Researcher: A phenylalanine sits on the helical face of our target, the tail completion and sheath stabilizer protein. How does this 88-residue minibinder meet it?

Target: MNQYSELLRYIKSLAQADILVNTVTKGDFDTLDLDKMNIFPLVHIAITGASFTNGSTVNFSVQVGCFDIRDINKEIRDNKFWEQDNEVDNHNTTLAVLNRMWLKMFVDFEENNITASESPSLDIYTFVRSNTLDGWILSFDVEVPNTTINLCTG

Starting binder: DFNIIYQFNWNVDIFFKLKKRVKDPKYQKLFAEAEKVLEEEGKKLKELLKKAEKNGSRKGLLEAARAMLEPDDAIQELLKIFKEIKRN

Modelled complex:
Amino acid sequence: MNQYSELLRYIKSLAQADILVNTVTKGDFDTLDLDKMNIFPLVHIAITGASFTNGSTVNFSVQVGCFDIRDINKEIRDNKFWEQDNEVDNHNTTLAVLNRMWLKMFVDFEENNITASESPSLDIYTFVRSNTLDGWILSFDVEVPNTTINLCTG
Amino acid sequence: DFNIIYQFNWNVDIFFKLKKRVKDPKYQKLFAEAEKVLEEEGKKLKELLKKAEKNGSRKGLLEAARAMLEPDDAIQELLKIFKEIKRN
Repeated sequence: MNQYSELLRYIKSLAQADILVNTVTKGDFDTLDLDKMNIFPLVHIAITGASFTNGSTVNFSVQVGCFDIRDINKEIRDNKFWEQDNEVDNHNTTLAVLNRMWLKMFVDFEENNITASESPSLDIYTFVRSNTLDGWILSFDVEVPNTTINLCTG
Repeated sequence: DFNIIYQFNWNVDIFFKLKKRVKDPKYQKLFAEAEKVLEEEGKKLKELLKKAEKNGSRKGLLEAARAMLEPDDAIQELLKIFKEIKRN
């Protein structure tokens, strides 16, 4: 019963600890508000499903997205790829955030004998709203024991 | 693992981008220190990953992952500068 909220709190704590992340949100991706109230980079966390495995664990399906705002009005700089904006920089930055979060999960899961996907997926995205957002979504499954787990201390 | 090497390479890329853009002399000492730290961390990372591959041991992978997750103070300062430039 605690496993859902503890997992969510744990992943939130990883995102909040990342030096680059300014905003962390949760819920269905359909409900994500990408308007200018958010300060980017933003991490969005969705626990999208669960299944019982063998009576002693619960499997959760997790998506973690990271997005940054495209600045098509900024001065063209030497390090811009294809000359026009910061799209490549945004995808590099957001991928790096998700990679660090996964590295931390790898360490924590190994230390706590928690089973997770061998090959989590990463999918690239650009969302066009009132602003253009570039990012990635990390998707994985994790089996958590039916006992109380405290991956987030403090 | 690719994720560990990726993080180190990303730190190196940030170092060179900042060194090119940040010319204020007050940061010269920071860049010199960070360069030395990155060279030392790169050598240590190579050694840890080589041992992990040779022994098939996850202990070496965990040690390497922890090192990349807890960077030296000089690297942390570079990342703060990167964050500030990114905002502006």

Modeller: All structures and outcomes here are computed, not measured. The binder's third helix covers that residue, Phe106. Its first helix lies along target Leu95 to Leu103, and its fourth meets the target's Ile19–Leu20 loop.

Researcher: The first trial gives the binder tyrosine in place of Ile4, arginine in place of Lys17 and glutamate in place of Phe82. What happens?

Modeller: It comes out far behind in the prediction. Arg17 keeps the salt bridge to target Asp89 and Tyr4 gains Leu103, but Glu82 abandons target Leu20. Losing that hydrophobic contact may contribute.

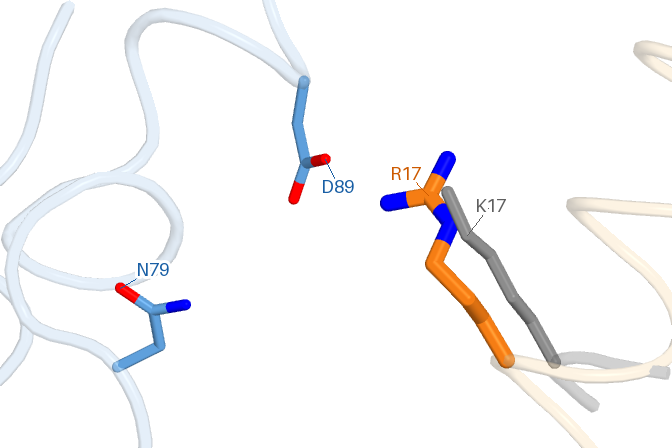
Arginine (orange) in place of Lys17 (gray), with target Asn79 and Asp89 (blue). Here and below, any dashes link polar atoms that lie close in one sampled model; only those that persist from model to model count as bonds in the text.

Researcher: And alanine in place of Gln7, aspartate in place of Arg66 and glutamate in place of Lys86?

Modeller: A far poorer predicted binder, with no reliable placement. Gln7's hydrogen bond to target Arg100 becomes impossible, and acids replace the salt-bridge partners of target Glu111 and Asp68, suggesting repulsion.

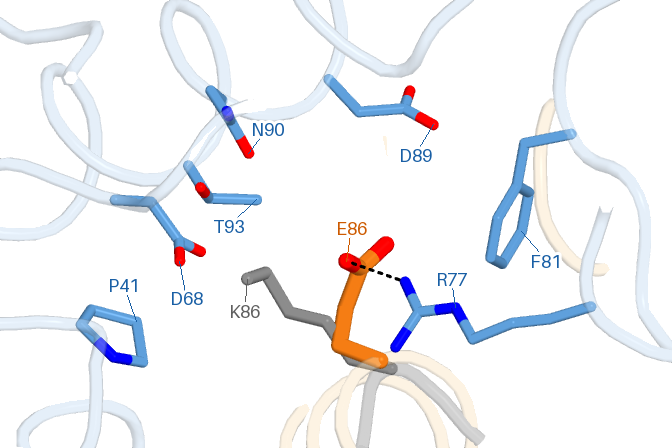
Glutamate in place of Lys86, with target Asp68, Asp89 and Thr93.

Researcher: What about serine in place of Asn3, phenylalanine in place of Tyr6 and valine in place of Leu62?

Modeller: That comes out ahead in the prediction and becomes the working design. Ser3 adds a hydrogen bond to target Asn99, Phe6 retains Leu95, Ala96 and Asn99, and Val62 adds Glu111 to its contacts around Phe106. No mutation can take sole credit.

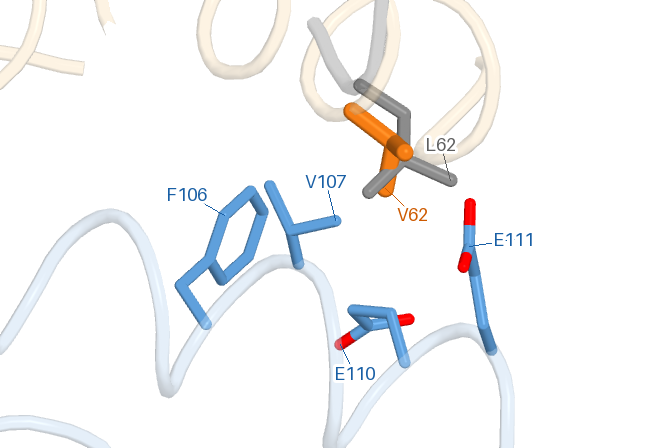
Valine in place of Leu62, with target Phe106, Val107, Glu110 and Glu111.

Researcher: Asparagine in place of Ser3, leucine in place of Val62 and glutamate in place of Lys86?

Modeller: It falls behind in the prediction. The reversions undo those new contacts, and Glu86 loses target Asp68 and Thr93, plausibly because the acids repel.

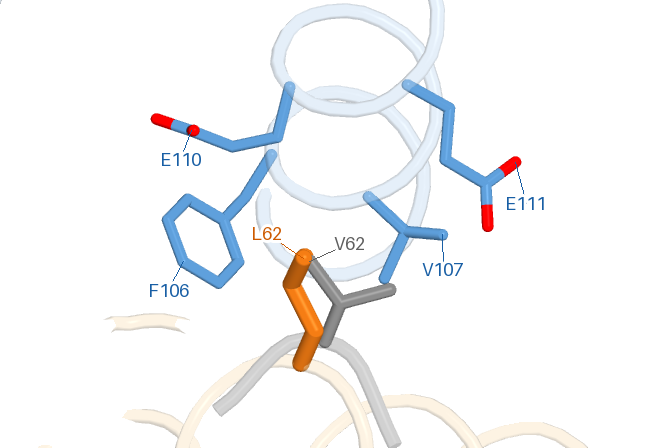
Leucine in place of Val62, with target Phe106 and Val107.

Researcher: How about asparagine in place of Arg58, valine in place of Leu69 and arginine in place of Lys80?

Modeller: The prediction is about level, so the working design stays. Asn58 trades a salt bridge to target Glu110 for a hydrogen bond, the smaller Val69 still reaches Arg100, Leu103 and Lys104, and Arg80 settles against Ile19.

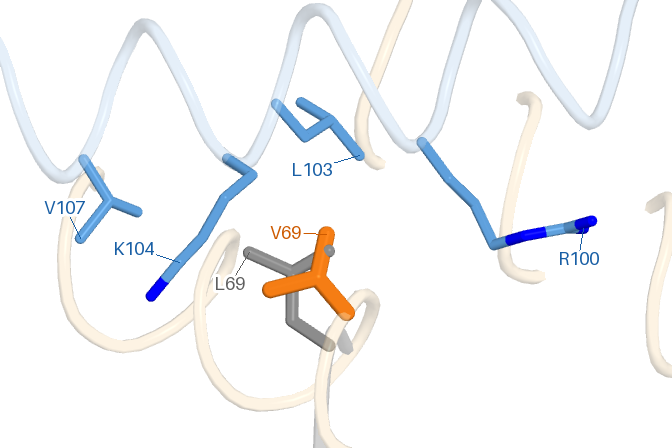
Valine in place of Leu69, with target Arg100, Leu103 and Lys104.

Researcher: Arginine in place of Phe6, asparagine in place of Arg66 and lysine in place of Arg87?

Modeller: Far behind in the prediction, with no dependable binding position. A charge replaces the ring against target Leu95 and Ala96, and asparagine cannot form the Glu111 salt bridge. Either could matter; Arg87 has no lasting contact to lose.

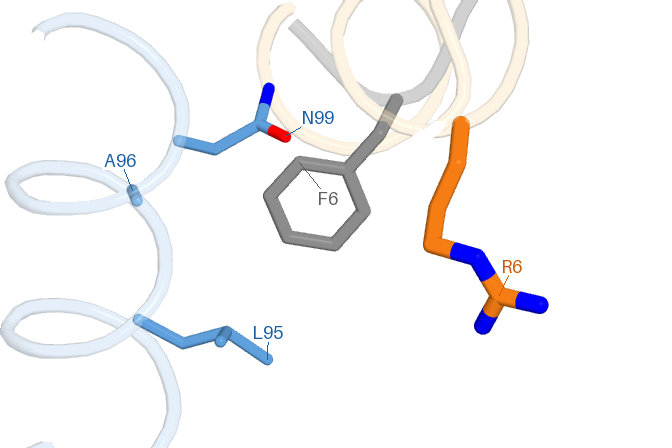
Arginine in place of Phe6, with target Leu95, Ala96 and Asn99.

Researcher: What of isoleucine in place of Val62, valine in place of Leu69 and glutamate in place of Leu79?

Modeller: Predicted binding hardly changes. Ile62 keeps target Phe106 but loses Val107, and Val69 loses Arg100. Glu79 leaves Ile19 for Leu20 and a salt bridge with Arg100, perhaps compensating.

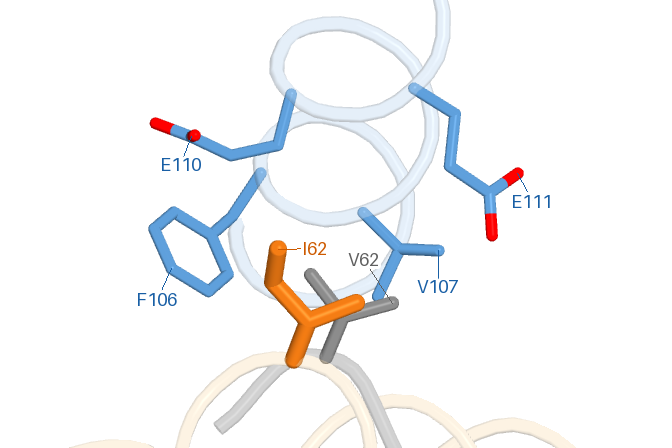
Isoleucine in place of Val62, with target Phe106 and Glu110.

Researcher: Lysine in place of Leu18, lysine in place of Arg21 and asparagine in place of Lys83?

Modeller: This is a far poorer predicted binder. Shorter Asn83 keeps target Leu20 but loses the hydrogen bond to Ile19's backbone. Lys21 loses arginine's backbone hydrogen bonds to target Arg77 and Lys80. Position 18 stays off the interface.

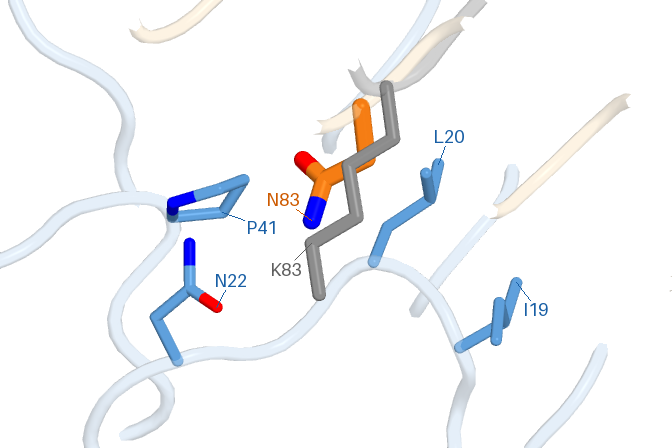
Asparagine in place of Lys83, with target Ile19 and Leu20.

Researcher: Leucine in place of Ile4, threonine in place of Val62 and leucine in place of Lys80?

Modeller: The prediction puts it behind. The leucines gain target Leu103 and Ile19, but Thr62 retains only Val107, and binder Ala65 also loses Phe106. A hydroxyl may suit that hydrophobic patch poorly.

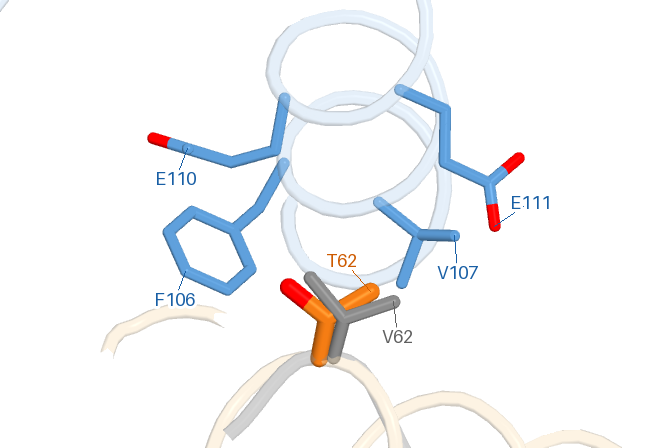
Threonine in place of Val62, with target Phe106 and Val107.

Researcher: And asparagine in place of Gln7, methionine in place of Phe82 and tyrosine in place of Arg87?

Modeller: A poorer predicted binder. Asn7 shifts from target Arg100 to Leu103, and Met82 keeps Leu20 but loses Phe81. Tyr87 gains Phe40, Pro41 and a hydrogen bond to Asp68, apparently without offsetting the losses.

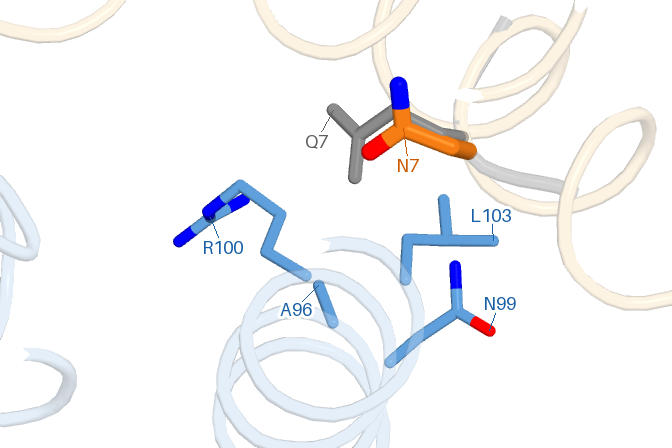
Asparagine in place of Gln7, with target Arg100 and Leu103.

Researcher: Glutamate in place of Phe6, proline in place of Arg58 and valine in place of Leu79?

Modeller: It lands far behind in the prediction, and its placement is uncertain. Charge again replaces the ring beside target Leu95. Proline forfeits the Glu110 salt bridge and may disturb the third helix, while valine shortens the side chain facing Ile19.

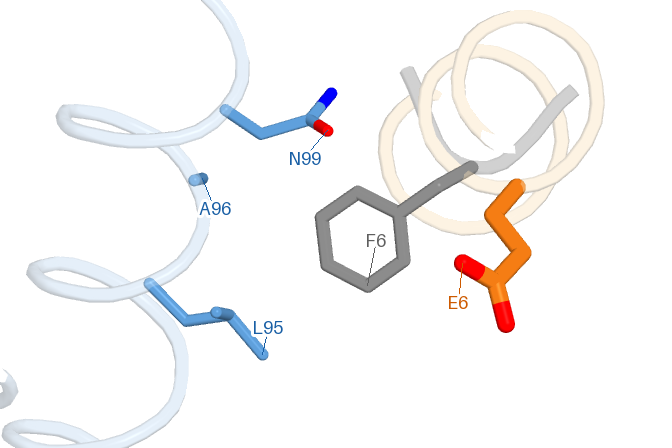
Glutamate in place of Phe6, laid onto the earlier pose, with target Leu95, Ala96 and Asn99.

Researcher: What about lysine in place of Arg58, tryptophan in place of Arg66 and methionine in place of Lys83?

Modeller: That makes a poorer predicted binder. Lys58 preserves the bridge to target Glu110. Trp66 gains Val107 but swaps the Glu111 salt bridge for a hydrogen bond, and Met83's side chain cannot hydrogen-bond to Ile19's backbone.

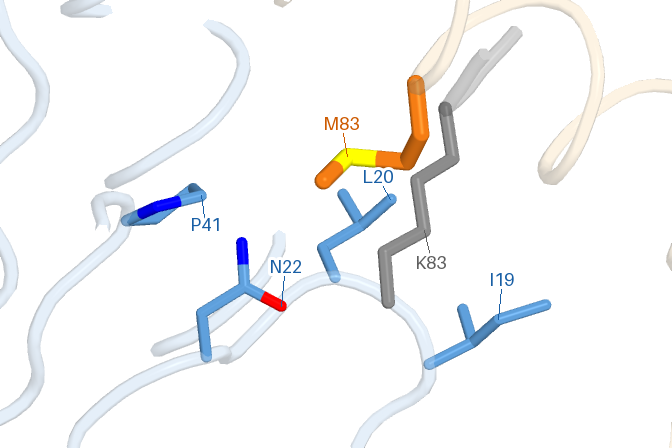
Methionine in place of Lys83, with target Ile19 and Leu20.

Researcher: Valine in place of Met68, aspartate in place of Gln76 and arginine in place of Lys80?

Modeller: Ahead in the prediction, so all three join the working design. Asp76 rests against target Ile19, while Val68 only grazes Leu103 and Arg80 only grazes Ile19. Binder Arg66 regains Val107 and Lys86 hydrogen-bonds to Asn90, but other loop contacts go, so the gain is hard to explain.

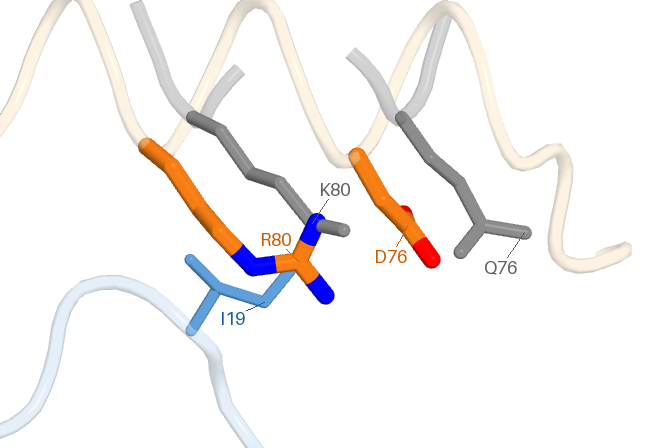
Aspartate in place of Gln76 and arginine in place of Lys80, with target Ile19.

Researcher: Tyrosine in place of Arg21, valine in place of Ala65 and isoleucine in place of Lys83?

Modeller: This one comes out behind in the prediction. Tyr21 gains target Asp78 and Asn79, but Ile83 loses hydrogen bonds to Ile19 and Asn22. Bulkier Val65 adds Leu103 and Val107, yet may crowd binder Val62, which loses Phe106.

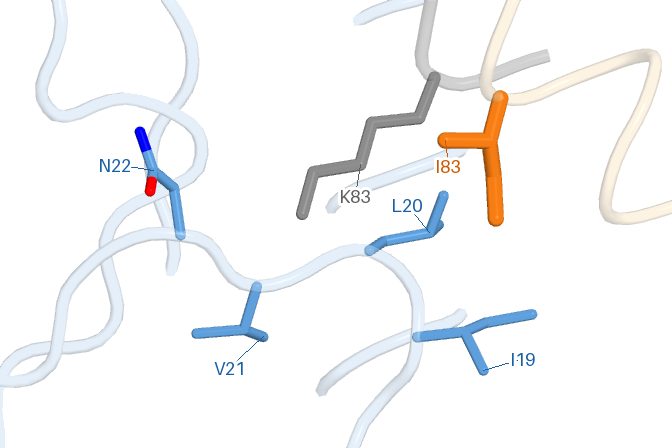
Isoleucine in place of Lys83, with target Ile19, Leu20 and Asn22.

Researcher: Serine in place of Asp1, glutamine in place of Asn55 and aspartate in place of Ile85?

Modeller: The prediction is essentially unchanged. None of these positions holds onto the target, before or after.

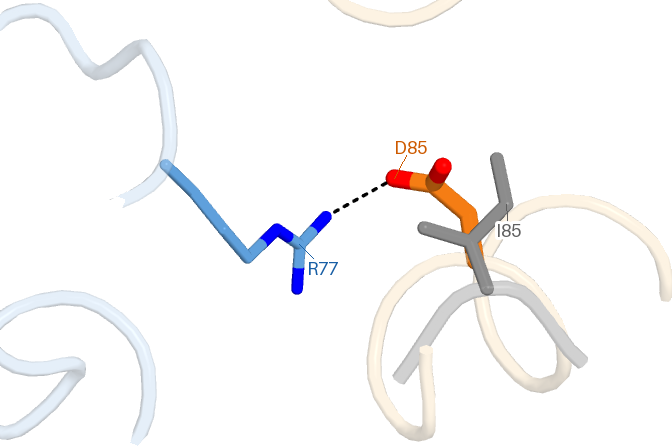
Aspartate in place of Ile85, with target Arg77.

Researcher: How about tyrosine in place of Trp10, glutamate in place of Asp73 and tyrosine in place of Phe82?

Modeller: Neither a better nor a poorer predicted binder. Tyr10 keeps target Leu20 and Ala96, and the tyrosines add hydrogen bonds to Thr93 and Asp89, which may merely replace bonds to water. Glu73 stays clear.

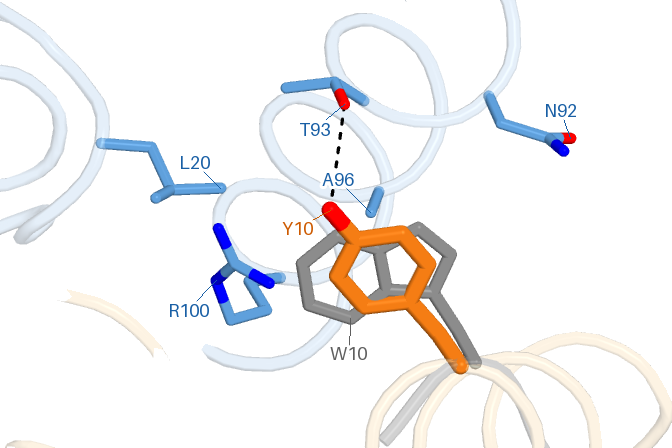
Tyrosine in place of Trp10, with target Leu20, Thr93 and Ala96.

Researcher: Leucine in place of Gln7, isoleucine in place of Leu61 and arginine in place of Lys83?

Modeller: About even in the prediction. Leu7 keeps target Arg100 and Leu103, and Ile61 keeps Phe106. Arg83 loses Asn22 but, as a long hydrogen-bond donor, still reaches Ile19's backbone.

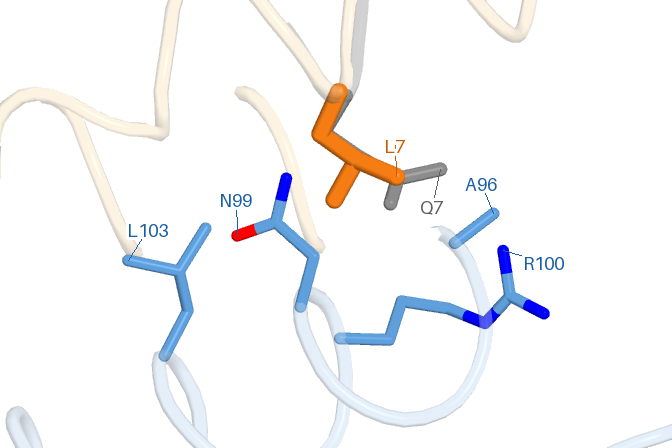
Leucine in place of Gln7, with target Arg100 and Leu103.

Researcher: Which design is best overall, and what does this target want?

Modeller: The working design, with Ser3, Phe6, Val62, Val68, Asp76 and Arg80, is a far better predicted binder than the start, with a confidently modelled interface.

Final binder: DFSIIFQFNWNVDIFFKLKKRVKDPKYQKLFAEAEKVLEEEGKKLKELLKKAEKNGSRKGLVEAARAVLEPDDAIDELLRIFKEIKRN

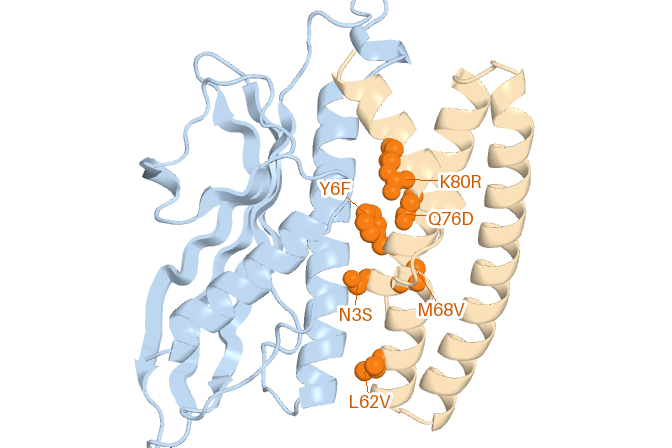
The final complex, target pale blue and binder pale orange, with changed side chains as orange spheres.

Modeller: Mutations come in groups, so individual preferences are inferences. The predictions favor aromatic rings at binder positions 6 and 10, against target Leu95, Ala96 and Leu20, and serine at 3 to hydrogen-bond with Asn99. Around target Phe106, they favor aliphatic side chains at binder 61 and 62 and a small alanine at 65, with leucine or valine at 69 against Leu103.

They also favor arginine at binder 66 for target Glu111, lysine at 86 for Asp68, and lysine or arginine at 83 for Ile19's backbone. They argue against charge at binder 6, threonine at 62, acids at 66 or 86, and short or nonpolar replacements at 83.